# Fitting a nanobody to Protein L from Chimaeribacter

A surface built largely from loops, with nonpolar and charged side chains close together, poses a chemical problem. Covering the nonpolar groups releases water, but any polar group buried along with them needs a new partner. A nanobody faces that trade here on Protein L from Chimaeribacter.

The target sequence, possibly one domain of the protein: MALYKYENFLRQSRVAAFDVIYDPGAIAVYPGIYRCTSCGDEIAVGSGQRLPELNHRQHYGSVPVRWQLLVYPQLRS

The starting nanobody: QVKLQESGGGLVQPGGSLRLSCASSVPDIKFNIRGWYRQAPGKQRELVAGIFSNGGKAYADSVKGRFTISRDDAKNTVFLQMNSLTTEDTAVYYCNADRLTDYYADEYWGQGTQVTVSS

This is the structural model for those sequences.
């Protein structure tokens, strides 16, 4: 579970992008931090990069994991 | 102002099919993802299917192989084809559209359409 110190630097969003569950090897549409739905491992992925496939380091004998967007970085306007 | 309008809900027997439509008052290029959520009584709203601006699709495990999301860019309309329906699919279905950029996140919702699967 990602750590943060200042809650007011984070803004909750309800957009569907955070509800999508990606299969292993899927292309990340959004850049950000993704969470493995099985083990909770968190990774940073750039837009257009491939989400990890089988046997990421925490899954002994595990079935393929799936990924969910946790944090989408925002630029200052 | 963005408006989303669902249609195509109704009563259907188990094993039957329905096709939901969601028209947008603005061009689809304004959205990163169009989607369908559903909410059954006493349950949390869940994402059923989404379609990204690049054509990529995502489905909930409970509907994979039975539901198909598609869009018609000329009509700014997204469809959900629902086949092999069961009573577990009974819910209010909401269409959704998101604008998620590096600067802001906006969400837009339709009013919902009831789907009832009953013999």
């Amino acid at each position: 579970m990602a750590l943060y110190k200042y809650e007011n630097f984070l803004r909750q969003s309800r957009v569907a992008a955070f509800d999508v569950i990606y299969d292993p090897g899927a292309i990340a549409v959004y850049p950000g931090i993704y969470r493995c739905t099985s083990c909770g491992d968190e990774i940073a992925v750039g837009s257009g990069q491939r989400l990890p496939e089988l046997n990421h380091r925490q899954h002994y004998g595990s079935v393929p994991v799936r990924w969910q967007l946790l944090v989408y970085p925002q630029l200052r306007s | 102002q963005v408006k989303l309008q669902e249609s195509g809900g109704g009563l259907v027997q188990p094993g039957g099919s329905l096709r939901l439509s969601c028209a947008s008052s603005v061009p689809d290029i304004k959205f990163n993802i169009r989607g369908w959520y559903r909410q059954a009584p006493g349950k949390q709203r869940e994402l059923v299917a989404g379609i990204f601006s690049n054509g990529g699709k995502a489905y909930a495990d409970s509907v994979k192989g039975r539901f198909t999301i598609s869009r018609d860019d000329a009509k700014n309309t997204v469809f959900l084809q629902m086949n092999s329906l069961t009573t577990e699919d009974t819910a209010v279905y909401y269409c959704n559209a998101d604008r998620l950029t590096d600067y802001y996140a906006d969400e837009y919702w339709g009013q919902g359409t009831q789907v009832t699967v009953s013999s």

All structures and binding outcomes here are computed, and none has been tested experimentally. Numbering runs sequentially along each chain, without an antibody scheme, and CDR1 to CDR3 are the nanobody's binding loops. Each round makes replacements in the baseline, the best binder so far. At the outset, that is a design with no reliable placement on the target.

## Valine in place of Asp98, phenylalanine in place of Thr101, leucine in place of Glu107

Should I expect these CDR3 replacements to leave binding intact, or change it? Change it, for the worse, by prediction. Three polar side chains become nonpolar, but neither design docks reliably, so contacts cannot explain the loss. The start remains the baseline.

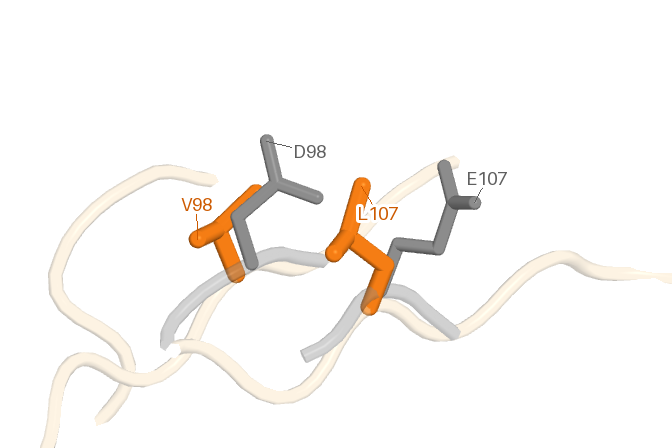
Valine in place of Asp98 and leucine in place of Glu107, with old side chains gray, new ones orange and target residues blue whenever close enough to draw, which here none is. These views use one predicted model apiece and draw its polar contacts as dashes; the text counts only contacts that most of the models share.

## Leucine in place of Tyr103, tryptophan in place of Glu107

True or false: compared with the baseline, this CDR3 pair changes binding very little. False; predicted binding deteriorates. One aromatic ring goes and another displaces a charge, with no dependable pose to show which matters. Both are dropped.

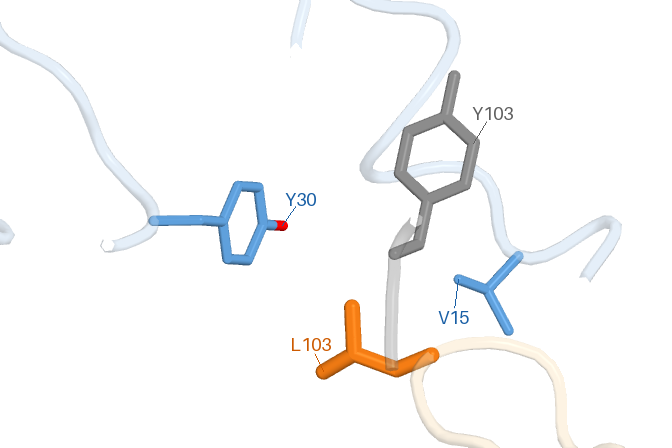
Leucine in place of Tyr103, with target Val15 and Tyr30.

## Lysine in place of Asp102

With this charge reversal in CDR3, does the binder hold on any differently? Not really; the prediction is about the same. The placement stays uncertain with either charge, and the aspartate is retained.

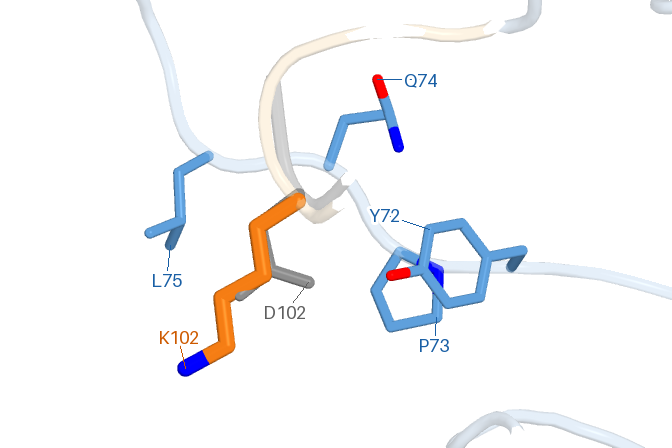
Lysine in place of Asp102, with target Tyr72 through Leu75.

## Aspartate in place of Asn54, glutamate in place of Asp98, glycine in place of Asp102

Do these replacements reduce affinity? Yes, computed affinity seems to decrease. CDR2 gains a charge, while CDR3 has one acid lengthened and another removed. No trustworthy contacts reveal the cause, and the baseline stands.

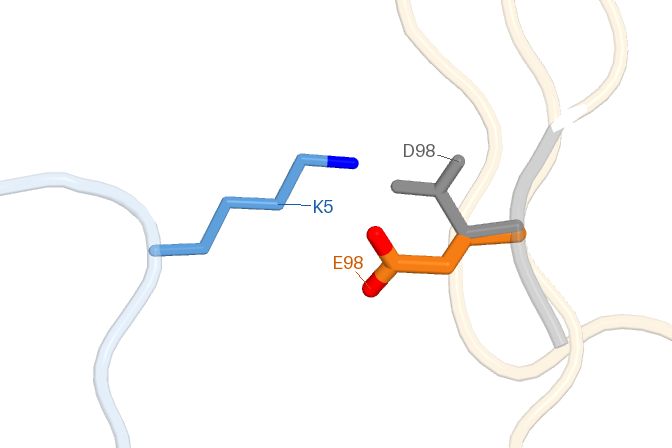
Glutamate in place of Asp98, with target Lys5.

## Isoleucine in place of Ala58, aspartate in place of Ala105, leucine in place of Asp106

What's the verdict on these three? Unfavourable, with weaker predicted binding. Adding bulk in CDR2 and shifting an acid along CDR3 leaves the pose unresolved and the decline unexplained. None is kept.

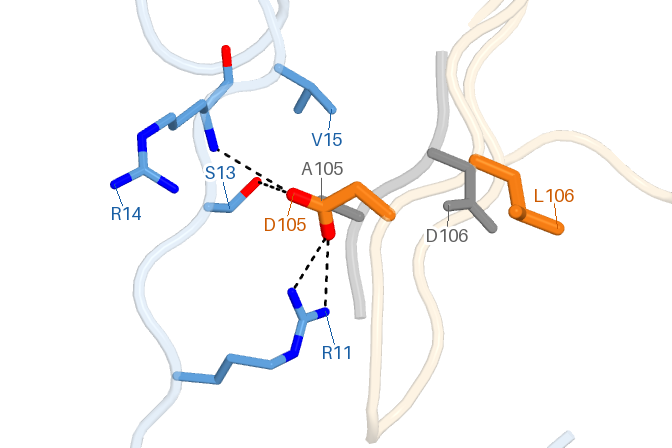
Aspartate in place of Ala105 and leucine in place of Asp106, with target Arg11 and Ser13 through Val15.

## Tyrosine in place of Asp98, glutamate in place of Asp102

Is it true that this CDR3 pair would leave binding unaffected? No, modelled binding would drop. The new ring and longer acid have no reliable partners to interpret, so the start is still the baseline.

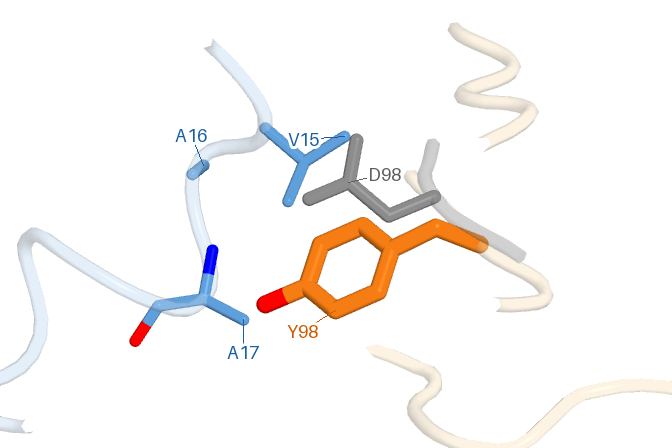
Tyrosine in place of Asp98, with target Val15 through Ala17.

## Leucine in place of Ile33, leucine in place of Phe52, asparagine in place of Thr101

Should I expect these replacements, one per CDR, to leave binding intact, or change it? Change it, for the better, by prediction, and a credible pose emerges. The binder's Leu33 rests against target Ala16 and Val20, and its Leu52 against target Tyr22, Val29 and Tyr30. The backbone of Asn101 hydrogen-bonds to target Tyr72 and Gln74.

Leucines plausibly suit these nonpolar patches because they shield them from water without burying a polar group. The credit is shared, and all three enter the baseline.

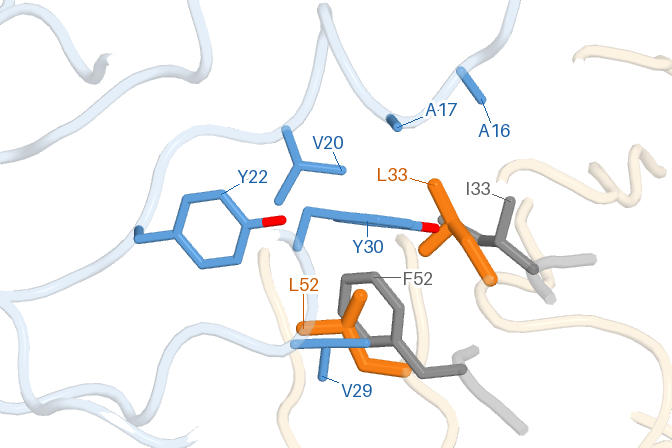
Leucine in place of both Phe52 and Ile33, with target Ala16, Ala17, Val20, Tyr22, Val29 and Tyr30.

## Threonine in place of Asn32

True or false: this CDR1 replacement changes binding very little. False; predicted binding improves. Asparagine only lies against target Tyr30, whereas threonine keeps that contact and hydrogen-bonds to it through both side chain and backbone. Its compact shape probably positions the hydroxyl well. This isolated gain carries forward.

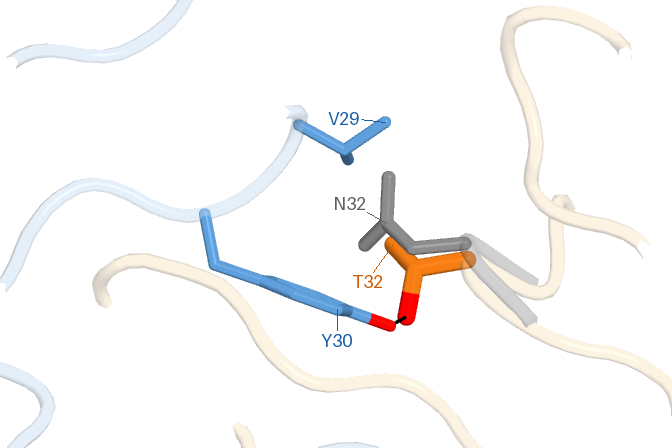
Threonine in place of Asn32, with target Val29 and Tyr30.

## Asparagine in place of Thr32, isoleucine in place of Leu33

If we swap these original CDR1 residues back in, does the binder hold on any differently? Yes, it is predicted to lose much of its hold. Asn32 still touches target Tyr30 but forms no hydrogen bonds to it. Ile33 reaches target Ala16 but misses Val20, perhaps because it branches nearer the backbone than leucine.

In CDR2, Leu52 also loses target Tyr30, and Asn54 loses its bond to the backbone of target Ile27. The two loops appear to seat together. Thr32 and Leu33 stay.

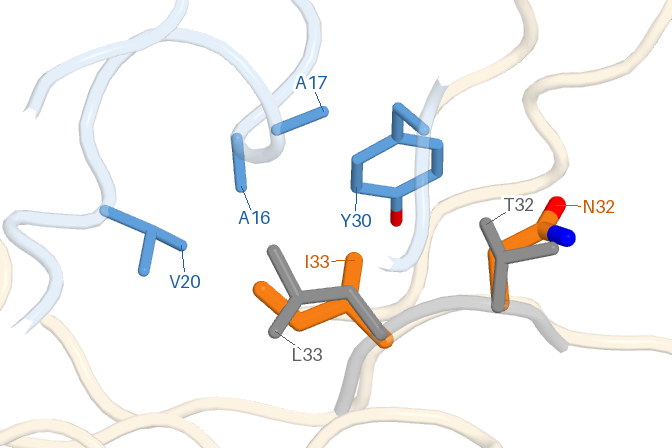
Isoleucine in place of Leu33 and asparagine in place of Thr32, with target Ala16, Ala17, Val20 and Tyr30.

## Tyrosine in place of Ser53, phenylalanine in place of Leu100

Do these aromatic replacements reduce affinity? Yes, computed affinity seems to fall sharply. In CDR3, Leu100 nestles among target Val15, Tyr30 and Tyr72, while phenylalanine merely grazes target Gln74. In CDR2, Ser53 brushes target Val29, but tyrosine finds no lasting partner.

The binder's Thr32 also loses its hold on target Tyr30. One or both rings may be too bulky for this fit, and neither is kept.

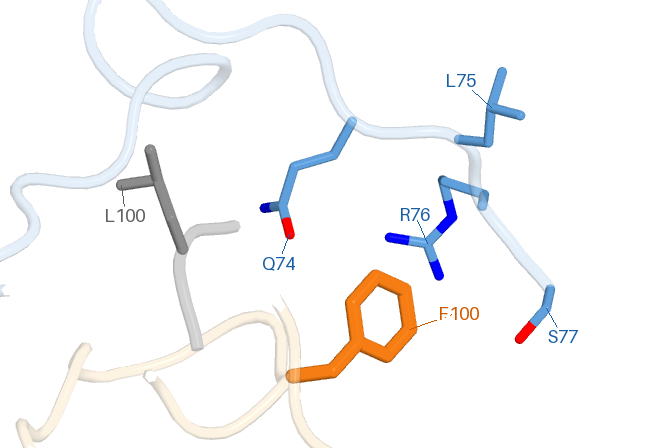
Phenylalanine in place of Leu100, with target Gln74 through Ser77.

## Serine in place of Ala58

What's the verdict on this CDR2 replacement? Neutral; predicted binding is about unchanged. Alanine skims target Val20 and Ile21, and serine adds a hydrogen bond to the Ile21 backbone. That bond may only repay the cost of taking the hydroxyl out of water. The baseline keeps alanine.

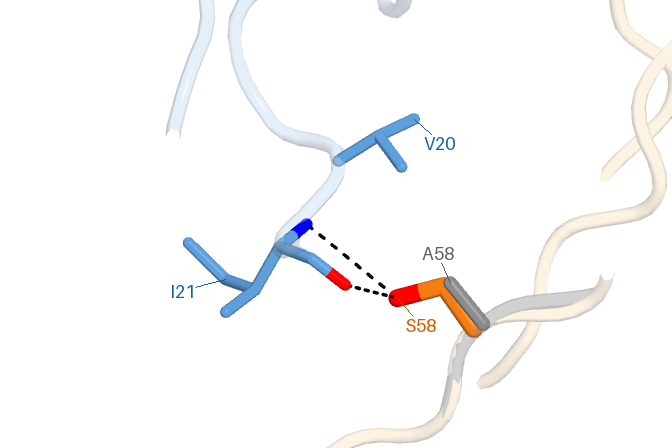
Serine in place of Ala58, with target Val20 and Ile21.

## Phenylalanine in place of Ser53, methionine in place of Leu100

Is it true that this pair would leave binding unaffected? No, modelled binding would drop steeply, despite added contacts. Phe53 settles against target Val29, and Met100 keeps leucine's partners while adding target Ala17 and Phe18. The binder's Asp102 gains a hydrogen bond to target Tyr72, and its Ala105 meets target Val15.

However, the binder loses the bonds from its Thr32 backbone to target Tyr30 and from Asn54 to target Ile27. Extra bulk may disturb the fit, though the contacts do not fully explain so large a loss. Both replacements are discarded.

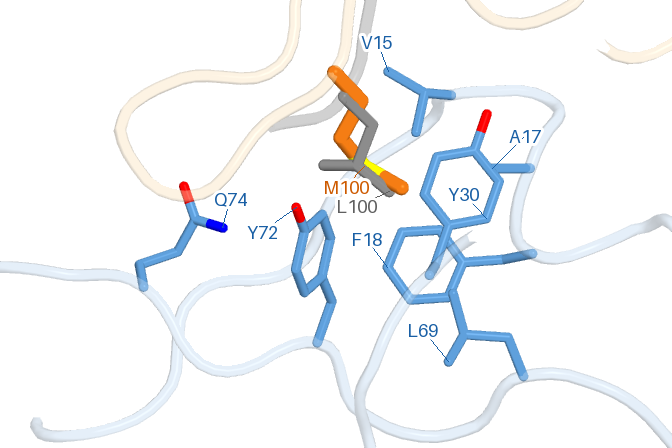
Methionine in place of Leu100, with target residues including Val15, Phe18, Tyr30 and Tyr72.

## Asparagine in place of Leu100, threonine in place of Tyr103

Should I expect this CDR3 pair to leave binding intact, or change it? Change it, much for the worse, by prediction. The baseline uses Leu100 to cover target Val15, Tyr30 and Tyr72, and Tyr103 to cover target Leu75. With small polar groups at both positions, the pose becomes unreliable, probably for lack of nonpolar contact. The baseline stands.

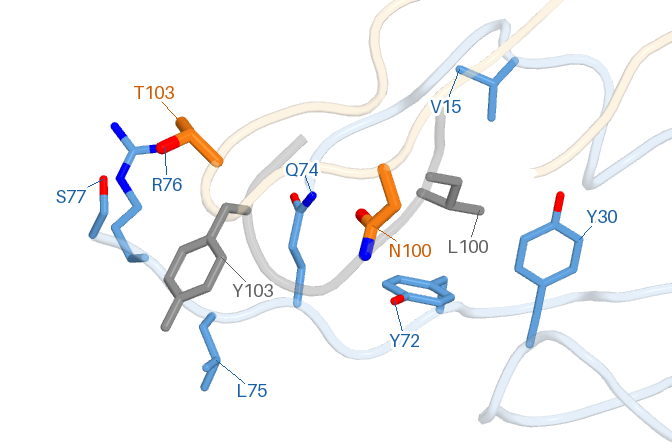
Asparagine in place of Leu100 and threonine in place of Tyr103, overlaid on the baseline pose with target residues including Val15, Tyr30, Tyr72 and Leu75.

## Isoleucine in place of Leu52, serine in place of Asp102, phenylalanine in place of Tyr104

True or false: these CDR2 and CDR3 replacements change binding very little. False; predicted binding deteriorates badly. Ile52 keeps target Tyr22 and Val29 but loses Tyr30. Ser102 still holds target Leu75 but lacks the backbone bond to Tyr72, and Phe104 lacks the one to target Gln74.

The binder's Leu33 also leaves target Val20, its Asn54 releases target Ile27, and its Lys64 loses a salt bridge to target Asp23. Modest replacements seem to loosen the whole interface, with no single culprit identifiable. None is kept.

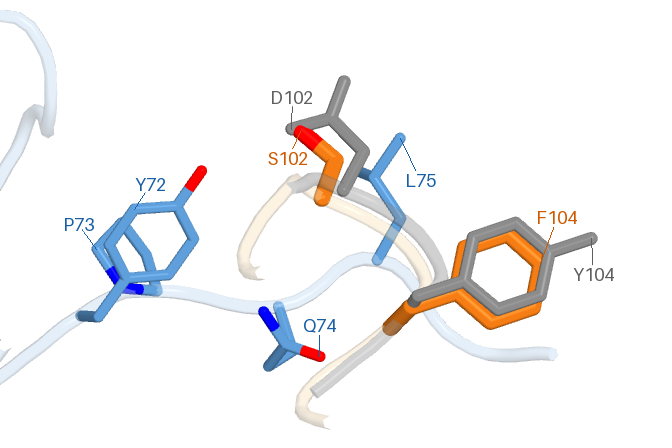
Serine in place of Asp102 and phenylalanine in place of Tyr104, with target Tyr72 through Leu75.

## Leucine in place of Asp98, proline in place of Asp102

With these two CDR3 acids exchanged, does the binder hold on any differently? Yes, it is predicted to hold on better. Asp98 touches target Val15 and Ala16 and hydrogen-bonds to the backbone of Ala16 and Ala17. Leucine instead makes nonpolar contact with target Val15 and Ala17, while the binder's Glu107 leaves target Arg14 to lie against Val15 and bond to the Ala16 backbone.

Proline, having no backbone NH, gives up the bond to target Tyr72 but keeps both the contact and the backbone bond with Leu75. The binder's Thr32 and Tyr104 also lose backbone bonds, to target Tyr30 and Gln74 respectively. Less buried charge and a stiffer loop may outweigh these losses. The pair joins the baseline with shared credit.

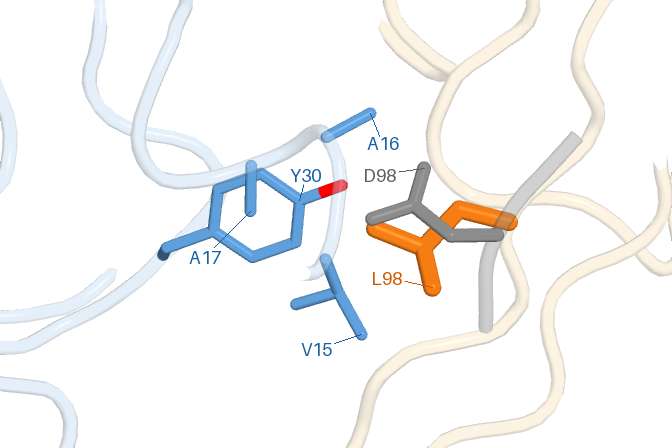
Leucine in place of Asp98, with target Val15 through Ala17 and Tyr30.

## Phenylalanine in place of Ile29, serine in place of Ala58, serine in place of Tyr103

Do these replacements, one per CDR, reduce affinity? Yes, computed affinity seems to decrease greatly, and the binder adopts another pose. Its Phe29 only brushes target Ser77, where isoleucine has no steady partner. Ser58 moves from target Val20 and Ile21 to Val29 and the Gly48 backbone, and Ser103 abandons target Leu75, just skimming Arg11.

Serine at 58 alone is neutral on an earlier baseline, so the other two are likelier causes. All are dropped.

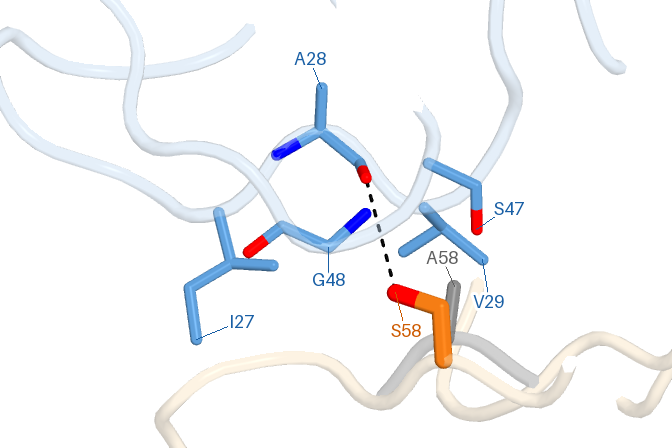
Serine in place of Ala58, with target Ile27 through Val29, Ser47 and Gly48.

## Methionine in place of Arg34, serine in place of Tyr103

What's the verdict on this pair? Unfavourable, with weaker predicted binding. Neither side chain at CDR1 position 34 steadily touches the target. In CDR3, serine hardly reaches target Leu75, which tyrosine's broad ring covers. That lost cover is the likelier cause, though an indirect role for Arg34 remains possible. The baseline keeps both originals.

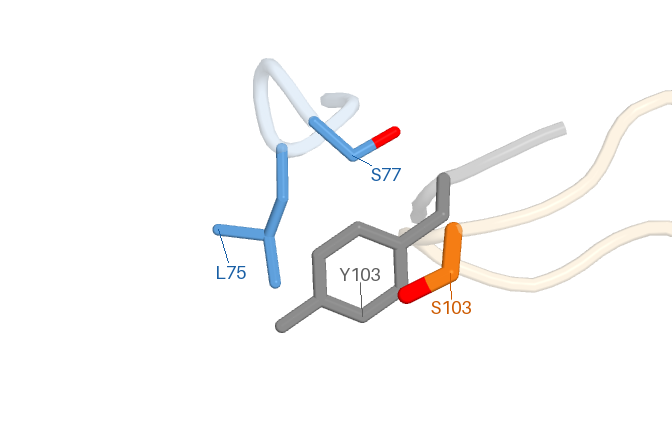
Serine in place of Tyr103, with target Leu75 and Ser77.

## Methionine in place of Asn101, isoleucine in place of Pro102, isoleucine in place of Glu107

Is it true that these CDR3 replacements would leave binding unaffected? No, modelled binding would drop heavily, with no dependable pose left. In the baseline, these positions hydrogen-bond to target Tyr72, Leu75 and Ala16 respectively. Isoleucine cannot supply glutamate's side-chain bond, and the other replacements may reshape the loop. None is adopted.

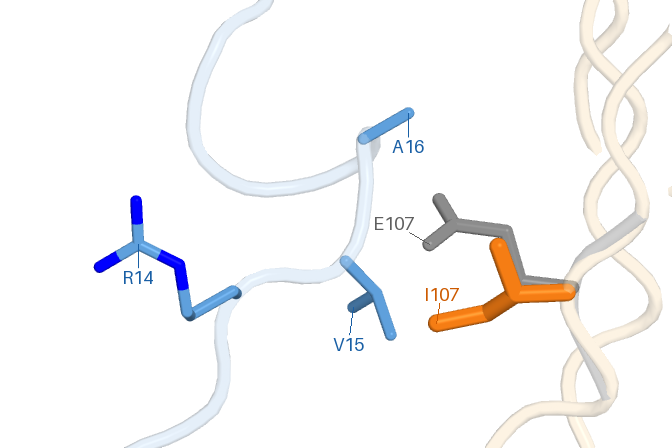
Isoleucine in place of Glu107, overlaid on the baseline pose with target Arg14 through Ala16.

## The resulting design and what this target favors

The best design carries Thr32, Leu33, Leu52, Leu98, Asn101 and Pro102. Its predicted binding is far better than the start's, with moderate confidence in the interface.

Its sequence: QVKLQESGGGLVQPGGSLRLSCASSVPDIKFTLRGWYRQAPGKQRELVAGILSNGGKAYADSVKGRFTISRDDAKNTVFLQMNSLTTEDTAVYYCNALRLNPYYADEYWGQGTQVTVSS

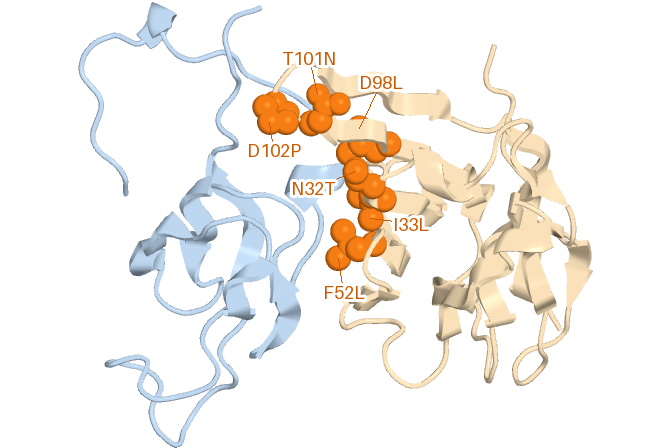
The final complex, with the target pale blue, the binder pale orange and side chains that differ from the start as orange spheres.

The predictions favor leucines over the target's nonpolar patches: binder position 33 on Ala16 and Val20, 52 on Tyr22, Val29 and Tyr30, 98 on Val15 and Ala17, and 100 on Tyr30 and Tyr72. The binder's Pro102 and the ring of Tyr103 cover target Leu75. Most of these preferences come from grouped replacements.

The clearest single preference is threonine at binder position 32, offering a hydroxyl to target Tyr30. The binder's Asn54 and Glu107 bond to the target backbone at Ile27 and Ala16, and its Asn101 backbone bonds to target Tyr72. Framework contacts, untested by replacement, complete the interface: Tyr37 and Leu47 cover target Ala16, Asp19 and Val20, while Asp61 and Lys64 form salt bridges with target Arg66 and Asp23.

The predictions disfavor combinations with isoleucine at 33 or 52, aromatic rings at 53, anything tried other than leucine at 100, small polar residues at 103, or nonpolar ones at 107. They reward side chains that fit the existing pose over those that merely add contacts.